The target was a tetratricopeptide repeat protein from Porphyromonas levii, possibly a single domain of it. The binding site lay on the helices near the C-terminus of this sequence, and the binder was a nanobody (VHH). All structures and effects reported here were computed, and none was measured in an experiment.

Target sequence: YPAESKEFKEVFDIAARLYPNEPVAIINASAADIEGGNYQAAIDRLSKLSNNSAALNNMGVAYAKLGDTARAIDCFNKAIELGSSEAMANLKELSE

Starting nanobody sequence: EVQLVESGGGLVQAGGSLRLSCVASGITVRTSILAWYRQPPGNERDWVATIIGKLAVEADSVKGRFTVSRDNAKNTLYLQMNSLEPEDTATYYCWDIENLIWGQGTLVTVSS

The two are predicted to dock like this:
């Protein structure tokens, strides 16, 4: 399947439409939003989830891309407390 | 073993100032990622400020009033709190994010 990113984005979008409250579907669709530069859309989608380390990490990434360093740090800190190693790496990148 | 000990809390009038200290052992404050959190009575802990390398960032709710800093010679993290409001009443905690170690907290009470 030669258009891997496009084909996978379509699958995630369809899954999110079919299962609009499923955490995995929401998180996957948010990753596609971020890859496409739709940072506020990712944040809006992820705001439906609470106490989820992957969701908090993706929200932190979206805030960082928007230049909102304070909110990005808050999200990464929460994700790290829940065990996210990705959020730790992302937090360290903000200081570089 | 990593230990963080907060101090400097107390009762202060609204509009007043306090400086909180977090003395660290078992880590080097200069190279650590450290944060201040606060927990108002009966509520969840809220992020206040983080220091990472040269980056010092305060939460929007306290920006312009609170400043995070450190003194490497004393291995101590500080939180300078100015223009205190009753809503700032909370137990303030120091957090070593890399080791997931919390201090015991210091209580700040702001009277109106």
């Amino acid at each position: 399947y030669p258009a891997e990113s496009k084909e996978f984005k379509e699958v995630f979008d369809i899954a999110a439409r079919l299962y609009p409250n499923e955490p995995v579907a929401i998180i996957n669709a948010s990753a596609a939003d971020i890859e496409g530069g739709n940072y506020q859309a990712a944040i809006d989608r992820l705001s439906k989830l609470s106490n989820n380390s992957a969701a908090l990490n993706n929200m932190g990434v979206a805030y960082a891309k928007l230049g909102d360093t304070a909110r990005a740090i808050d999200c990464f800190n929460k994700a790290i407390e829940l065990g996210s190693s990705e959020a730790m790496a992302n937090l360290k990148e903000l200081s570089e | 073993e990593v230990q963080l000990v907060e101090s400097g809390g107390g009762l202060v009038q609204a509009g007043g100032s306090l400086r909180l200290s977090c003395v660290a052992s078992g880590i080097t404050v200069r190279t650590s990622i450290l944060a201040w959190y606060r927990q108002p009575p009966g509520n969840e802990r809220d992020w206040v400020a983080t220091i990472i390398g040269k980056l010092a960032v305060e939460a929007d709710s306290v920006k312009g009033r609170f400043t995070v800093s450190r003194d490497n010679a004393k291995n101590t993290l500080y939180l300078q709190m100015n223009s205190l409001e009753p809503e700032d009443t909370a137990t303030y905690y120091c957090w070593d994010i890399e080791n997931l170690i919390w201090g015991q907290g210091t209580l700040v009470t702001v009277s109106s």

Residues are numbered sequentially along each chain, not by an antibody convention. The target site combined nonpolar side chains (Ala70, Ile73, Ile80, Met88, Leu91, Leu94) with polar and charged ones (Asp68, Thr69, Arg71, Asp74, Asn77, Glu81, Lys92, Ser95). The nanobody met it with all three CDRs and the framework residues Tyr37, Trp47 and Asp60. Every mutation was made in the nanobody, and each variant was built on and compared with the best design so far, the incumbent.

The first variant changed isoleucine 52 to proline in CDR2, where the isoleucine rested against target Leu91 and Ser95. The mutation was expected to weaken binding greatly. No reliable binding arrangement emerged, possibly because proline restricts the backbone and removes its amide hydrogen.

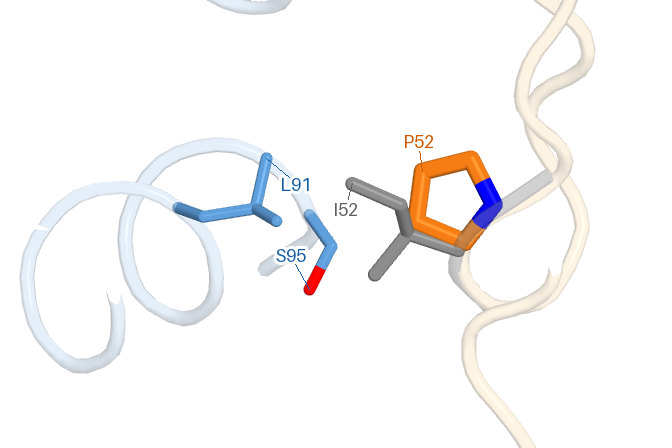
Isoleucine 52 to proline near target Leu91 and Ser95, with the old side chain in gray, the new one in orange and target residues in blue. The close-ups each come from a single predicted structure, whose polar contacts are dashed; a bond that most other predictions lack is treated as absent in the text.

The next variant combined leucine 34 to methionine in CDR1 with valine 57 to alanine in CDR2. Leu34 had no persistent target contact, whereas Val57 lay against target Ala70 and Ile73. Relative to the incumbent, the pair seemed in the model to disfavor complex formation. Met34 also stayed off the target, and Ala57 only grazed Ile73. Lost nonpolar contact plausibly outweighed the removal of a close approach between binder Asp60 and the like-charged target Asp68, although an internal effect of Met34 was not excluded.

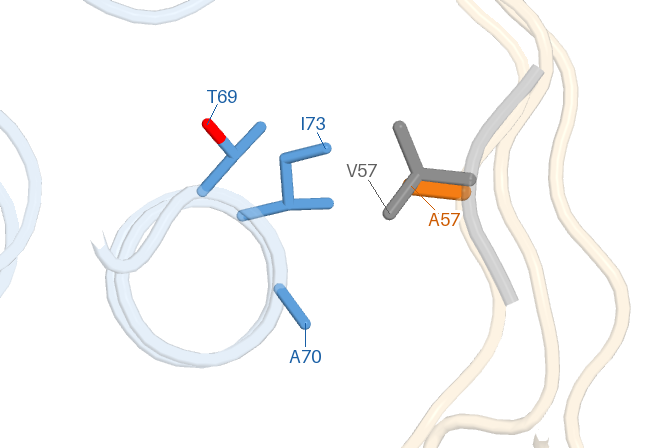
Valine 57 to alanine, with target Thr69, Ala70 and Ile73.

Isoleucine 52 to glutamine was then paired with tryptophan 95 to lysine in CDR3. Ile52 touched target Leu91 and Ser95, and Trp95 lay over target Asn77 and Glu81. Set against the incumbent, this variant was predicted to be a stronger binder, and it replaced the starting design. Gln52 hydrogen-bonded to Ser95 and the Leu91 backbone, while Lys95 formed a salt bridge with Glu81. Binder Leu55 gained contact with Thr69, although Thr50 lost its hydrogen bond to Asn77 and Ile97 left Ile80 and Leu91. Matching polar target groups with polar partners probably helped, but the two contributions could not be separated.

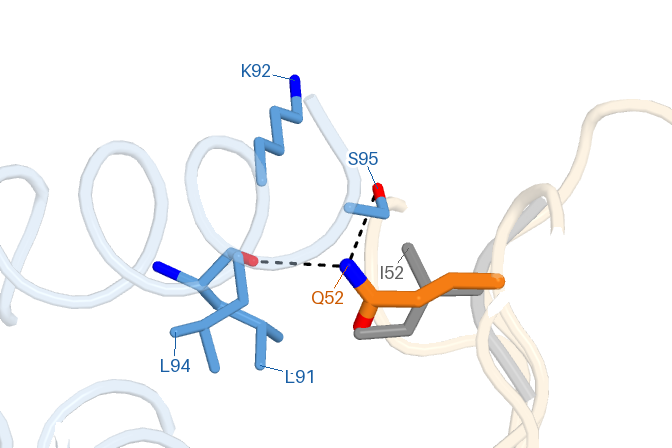
Isoleucine 52 to glutamine, with target Leu91, Lys92, Leu94 and Ser95.

Two CDR2 mutations followed, threonine 50 to valine and leucine 55 to alanine. Thr50 contacted target Ile73, and Leu55 spanned target Thr69 and Leu94. The predicted effect was much weaker binding. The complex could not be modelled with confidence. Alanine may have been too short to span those residues, and valine removed a hydroxyl near Asn77; either could have been responsible.

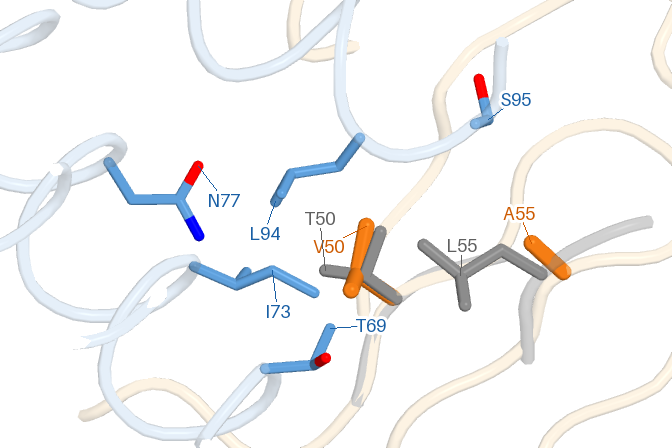
Leucine 55 to alanine and threonine 50 to valine, superimposed on the earlier design's pose, with target Thr69, Ile73, Asn77, Leu94 and Ser95.

Valine 57 to leucine was tested alone. The valine now sat against target Thr69, Ala70 and Ile73. This mutation was expected to weaken binding sharply, and the model found no dependable placement for the nanobody. Because both residues are nonpolar, the result suggested a close fit to the helix that did not accommodate a longer side chain.

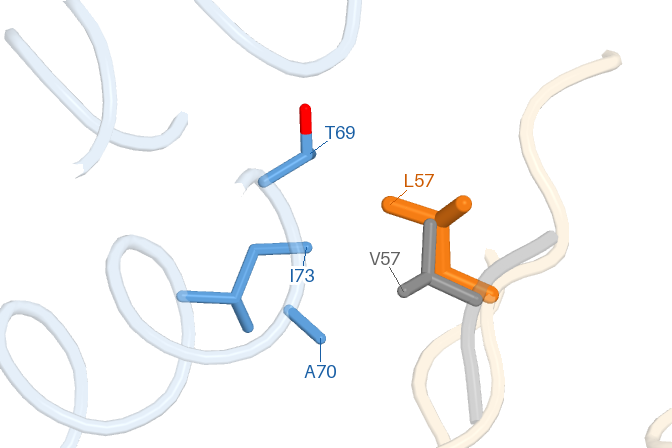
Valine 57 to leucine, with target Thr69, Ala70 and Ile73.

Another variant joined leucine 55 to phenylalanine with isoleucine 97 to valine in CDR3. Leu55 contacted target Thr69 and Leu94, and Ile97 now touched target Met88. Relative to the incumbent, the pair was computed to strongly disfavor complex formation. Phe55 kept both partners and added Ser95, and Val97 still reached Met88, so the contacts did not account for the loss.

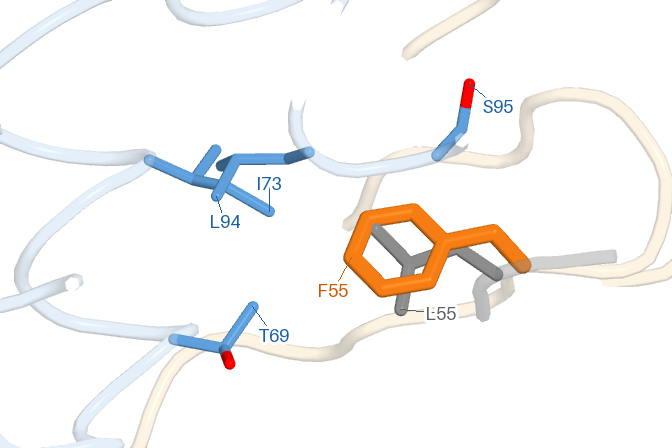
Leucine 55 to phenylalanine, with target Thr69, Ile73, Leu94 and Ser95.

Leucine 55 to isoleucine altered the shape, but not the size, of the side chain between target Thr69 and Leu94. Set against the incumbent, the variant was predicted to be a far weaker binder. Its position on the target was uncertain. Branching next to the backbone may have spoiled the fit or the conformation of CDR2.

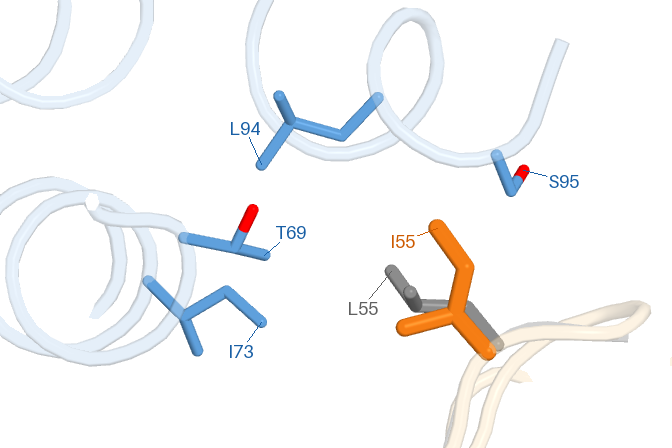
Leucine 55 to isoleucine, with target Thr69, Ile73, Leu94 and Ser95.

Valine 57 to glycine was combined with isoleucine 97 to tyrosine, replacing the residues that touched target Thr69, Ala70 and Ile73 and target Met88, respectively. The computed effect was a large drop in binding strength. No credible complex was obtained. Glycine removed a nonpolar side chain and tyrosine may have crowded the CDR3 side of the interface, but neither was tested alone.

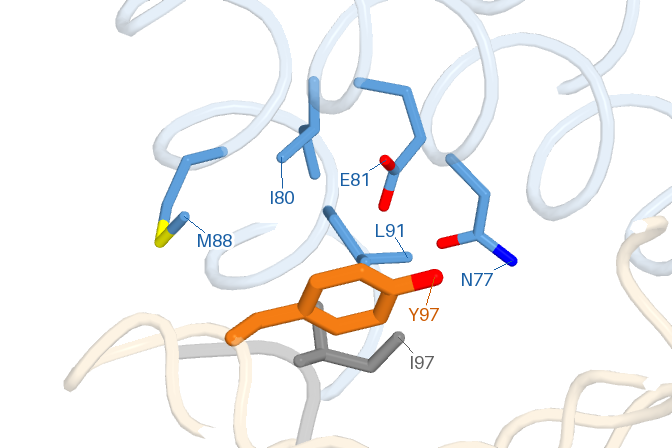
Isoleucine 97 to tyrosine, with target Asn77, Ile80, Glu81, Met88 and Leu91.

Leucine 55 to tyrosine was next paired with glutamate 98 to valine in CDR3. Leu55 lay against target Thr69 and Leu94, and Glu98 formed a salt bridge with target Lys92. The pair was expected to weaken binding severely, and the nanobody had no well-defined placement. Valine cannot form that salt bridge, and the bulkier ring at position 55 may have added to the cost.

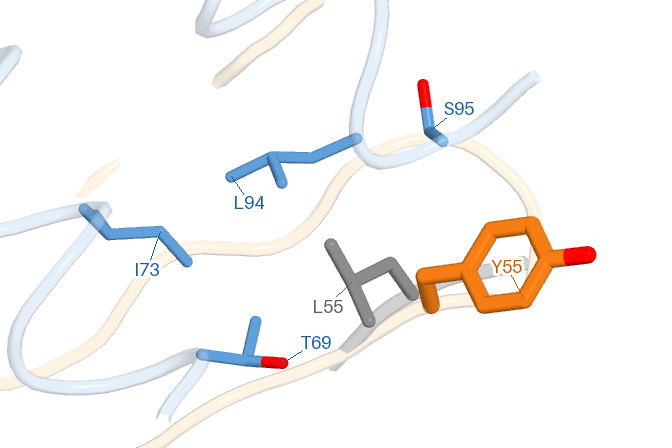
Leucine 55 to tyrosine, overlaid on the earlier design's pose, with target Thr69, Ile73, Leu94 and Ser95.

Valine 57 to isoleucine and glutamate 58 to serine changed neighbors in CDR2. Val57 met target Thr69, Ala70 and Ile73, while Glu58 only brushed Ala70. Relative to the incumbent, the modelled variant seemed to disfavor complex formation. Ile57 retained Thr69 and Ala70 but not Ile73, Ser58 remained marginal, and binder Leu55 lost Leu94. The extra methyl group may have displaced CDR2, though serine could also have contributed.

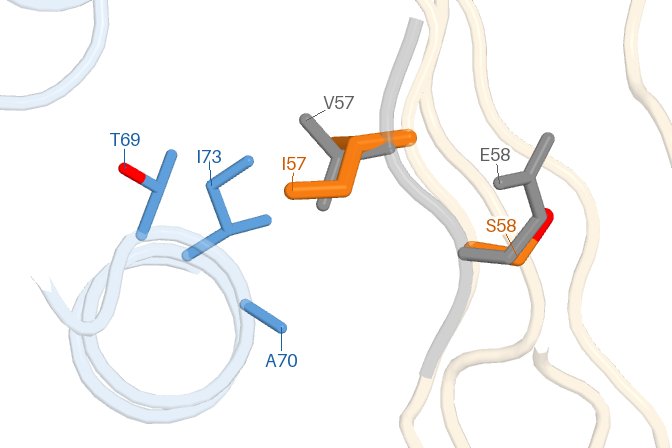
Valine 57 to isoleucine and glutamate 58 to serine, with target Thr69, Ala70 and Ile73.

Glycine 53 to lysine in CDR2 was introduced with leucine 100 to glycine in CDR3. Gly53 made no lasting target contact, and Leu100 only skimmed target Ile80. Set against the incumbent, this variant was predicted to be a stronger binder, and both mutations were carried forward. Lys53 reached target Ser95, Gly100 stayed clear of the target, and binder Ile33 gained contact with Leu91. The added contacts or a change in CDR3 flexibility may have helped, but neither mutation could be credited separately.

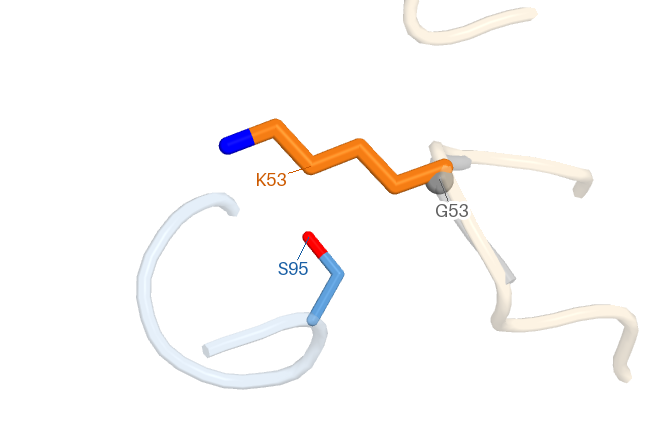
Glycine 53 to lysine, with target Ser95.

Threonine 31 to serine changed a CDR1 residue with no regular target contact. The predicted effect was that binding became neither stronger nor weaker, and the incumbent was retained. Ser31 likewise stayed off the target, consistent with a conservative change outside the interface.

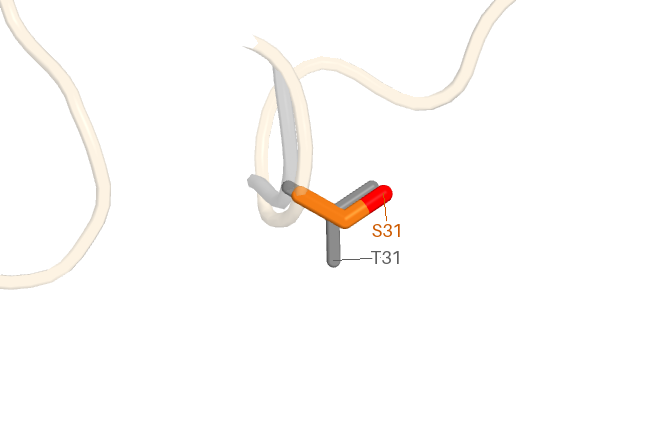
Threonine 31 to serine, with no target residue near enough to be drawn.

Isoleucine 33 to phenylalanine in CDR1 was combined with isoleucine 97 to valine. Ile33 rested on target Leu91 and Lys92, and Ile97 on target Met88. The pair was expected to weaken binding substantially. Both new residues kept those partners, and binder Trp47 gained Asn77. However, Thr50 lost Ile73, Gln52 lost its hydrogen bond to the Leu91 backbone, and Lys53 lost Ser95. The ring may have pushed CDR2 away, although Val97 had also appeared in an earlier variant with a large predicted loss.

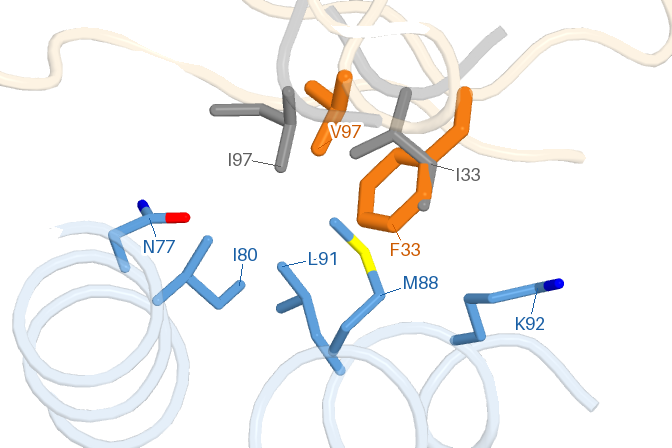
Isoleucine 33 to phenylalanine and isoleucine 97 to valine, with target Asn77, Ile80, Met88, Leu91 and Lys92.

Glutamate 98 to proline replaced the salt-bridge partner of target Lys92. Relative to the incumbent, the mutation was computed to disfavor complex formation heavily. The model did not settle on a trustworthy complex. Loss of the charge pair, shared with the earlier Val98 variant, was a plausible cause, and proline may also have distorted CDR3.

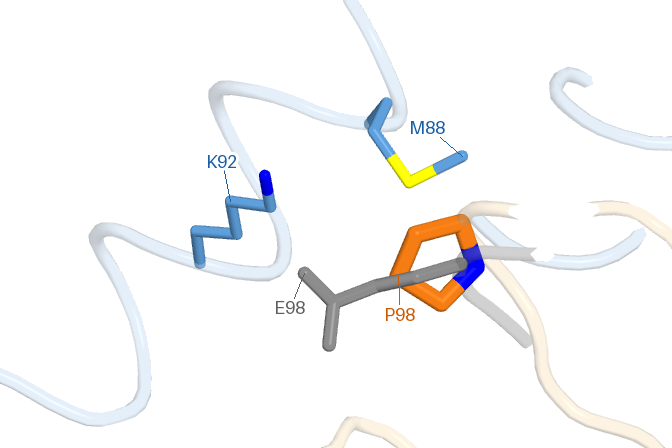
Glutamate 98 to proline, with target Met88 and Lys92.

Glutamine 52 to isoleucine, a reversion, was paired with valine 57 to asparagine. Gln52 hydrogen-bonded to target Ser95 and the Leu91 backbone, and Val57 contacted target Thr69, Ala70 and Ile73. Set against the incumbent, the variant was predicted to be a much weaker binder. It had no reliable docked position. Isoleucine cannot make those side-chain hydrogen bonds, but the starting design had accommodated it, so placing polar asparagine on a largely nonpolar patch probably mattered as well.

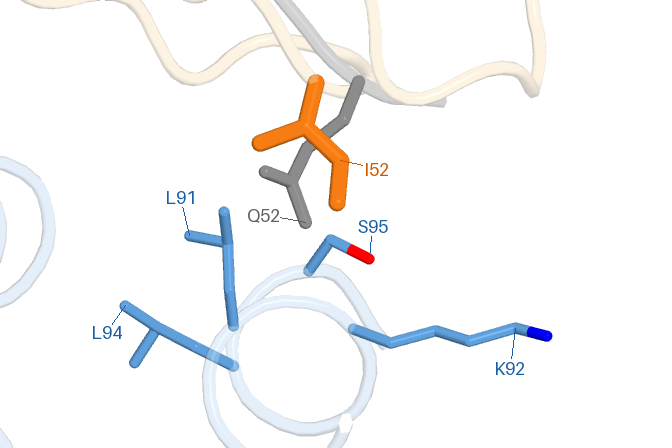
Glutamine 52 to isoleucine, with target Leu91, Lys92, Leu94 and Ser95.

Threonine 50 to glutamine lengthened a CDR2 side chain that touched target Ile73. The predicted effect was much stronger binding, and the variant became the incumbent. Gln50 kept the Ile73 contact and restored the hydrogen bond to target Asn77 that Thr50 had lost earlier, while binder Ile97 parted from Met88. Glutamine appeared to suit this mixed surface, since its carbon chain could lie along Ile73 while its amide reached Asn77.

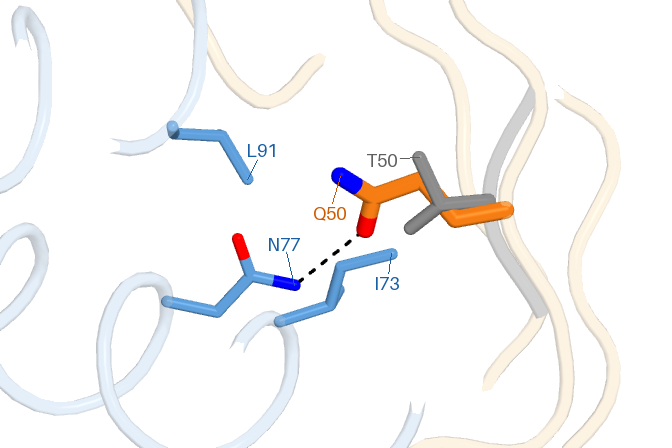
Threonine 50 to glutamine, with target Ile73, Asn77 and Leu91.

Leucine 55 to tyrosine was then examined alone, with the leucine now touching target Thr69, Leu94 and Ser95. The mutation was expected to weaken binding. Tyr55 hydrogen-bonded to the Leu94 backbone and stayed against Ser95, but gave up the packing with Thr69 and Leu94. Binder Gln52 gained Ile73, and Ile33 lost Lys92. The new hydrogen bond apparently did not compensate for leucine's nonpolar fit.

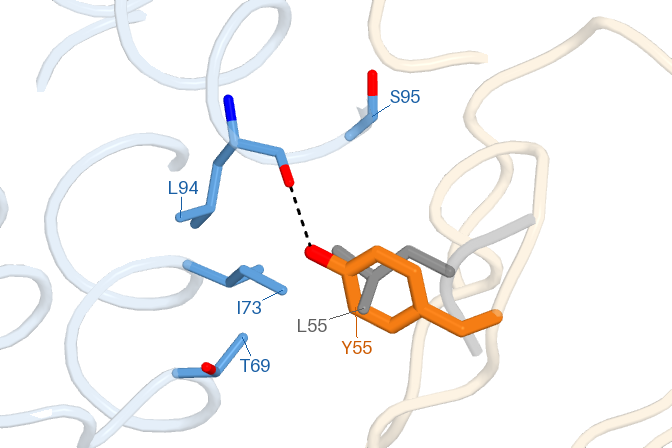
Leucine 55 to tyrosine, with target Thr69, Ile73, Leu94 and Ser95.

Leucine 55 to aspartate put a charge at the same position, beside target Thr69, Leu94 and Ser95. Relative to the incumbent, it seemed in the model to disfavor complex formation strongly. Asp55 made no sustained target contact, and again binder Gln52 gained Ile73 while Ile33 lost Lys92. A short, charged side chain was probably poorly suited to covering Leu94.

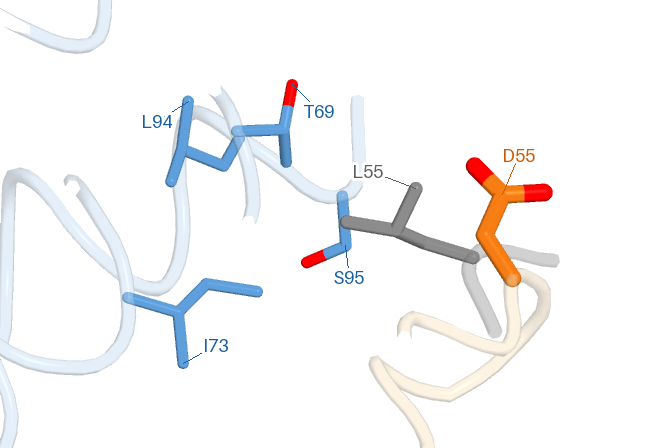
Leucine 55 to aspartate, with target Thr69, Ile73, Leu94 and Ser95.

Glutamate 58 to isoleucine replaced a residue that only grazed target Ala70. Set against the incumbent, the variant was predicted to be a roughly equivalent binder and was not adopted. Ile58 was just as peripheral, which suggested that charge mattered little here.

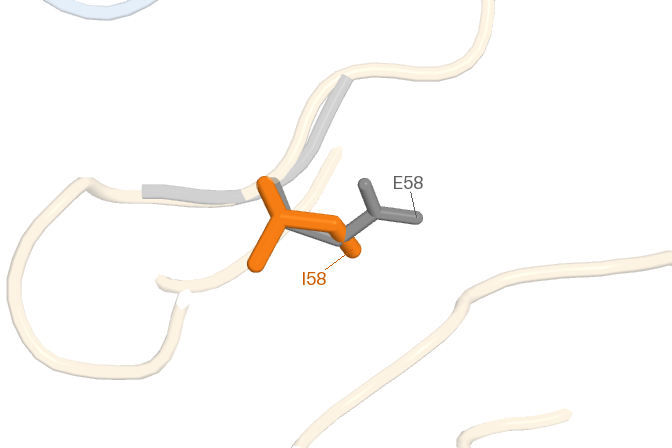
Glutamate 58 to isoleucine, with no target residue close enough to be shown.

The best design overall carried threonine 50 to glutamine, isoleucine 52 to glutamine, glycine 53 to lysine, tryptophan 95 to lysine and leucine 100 to glycine. It was predicted to bind far more strongly than the starting nanobody, and its interface was modelled with confidence.

Final nanobody sequence: EVQLVESGGGLVQAGGSLRLSCVASGITVRTSILAWYRQPPGNERDWVAQIQKKLAVEADSVKGRFTVSRDNAKNTLYLQMNSLEPEDTATYYCKDIENGIWGQGTLVTVSS

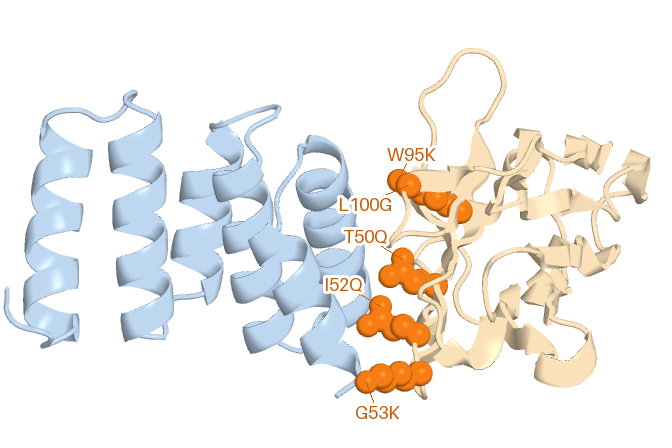
The whole final complex, with the target in pale blue, the nanobody in pale orange and side chains that differ from the start as orange spheres.

The predictions favored a binder with closely fitting aliphatic residues on this target's nonpolar patches and long polar side chains at their edges. Binder Leu55 covered target Thr69, Leu94 and Ser95, and Val57 covered Ala70 and Ile73; no variant replacing either matched its incumbent. The clearest predicted gain came from Gln50, which linked target Ile73 and Asn77. Gln52, bonded to Ser95 and the Leu91 backbone, and Lys95, paired with Glu81, were favored together, as were Lys53 and Gly100, though neither of the latter was a main contact in the final model. An acidic residue at position 98 complemented target Lys92.

The rest of the interface came from binder Ile33 against Leu91 and Lys92 and from untested framework contacts: Tyr37 with Asn77, Trp47 with Ala70, Ile73 and Asp74, and Asp60 with Arg71, despite the nearby Asp68. Positions 31 and 58 tolerated the single substitutions tried. The predictions argued against proline at 52 or 98, a longer side chain at 57, and aromatic, acidic or beta-branched residues at 55. Less directly, paired mutations also counted against small or polar residues at 57, a ring at 33, and valine or tyrosine at 97.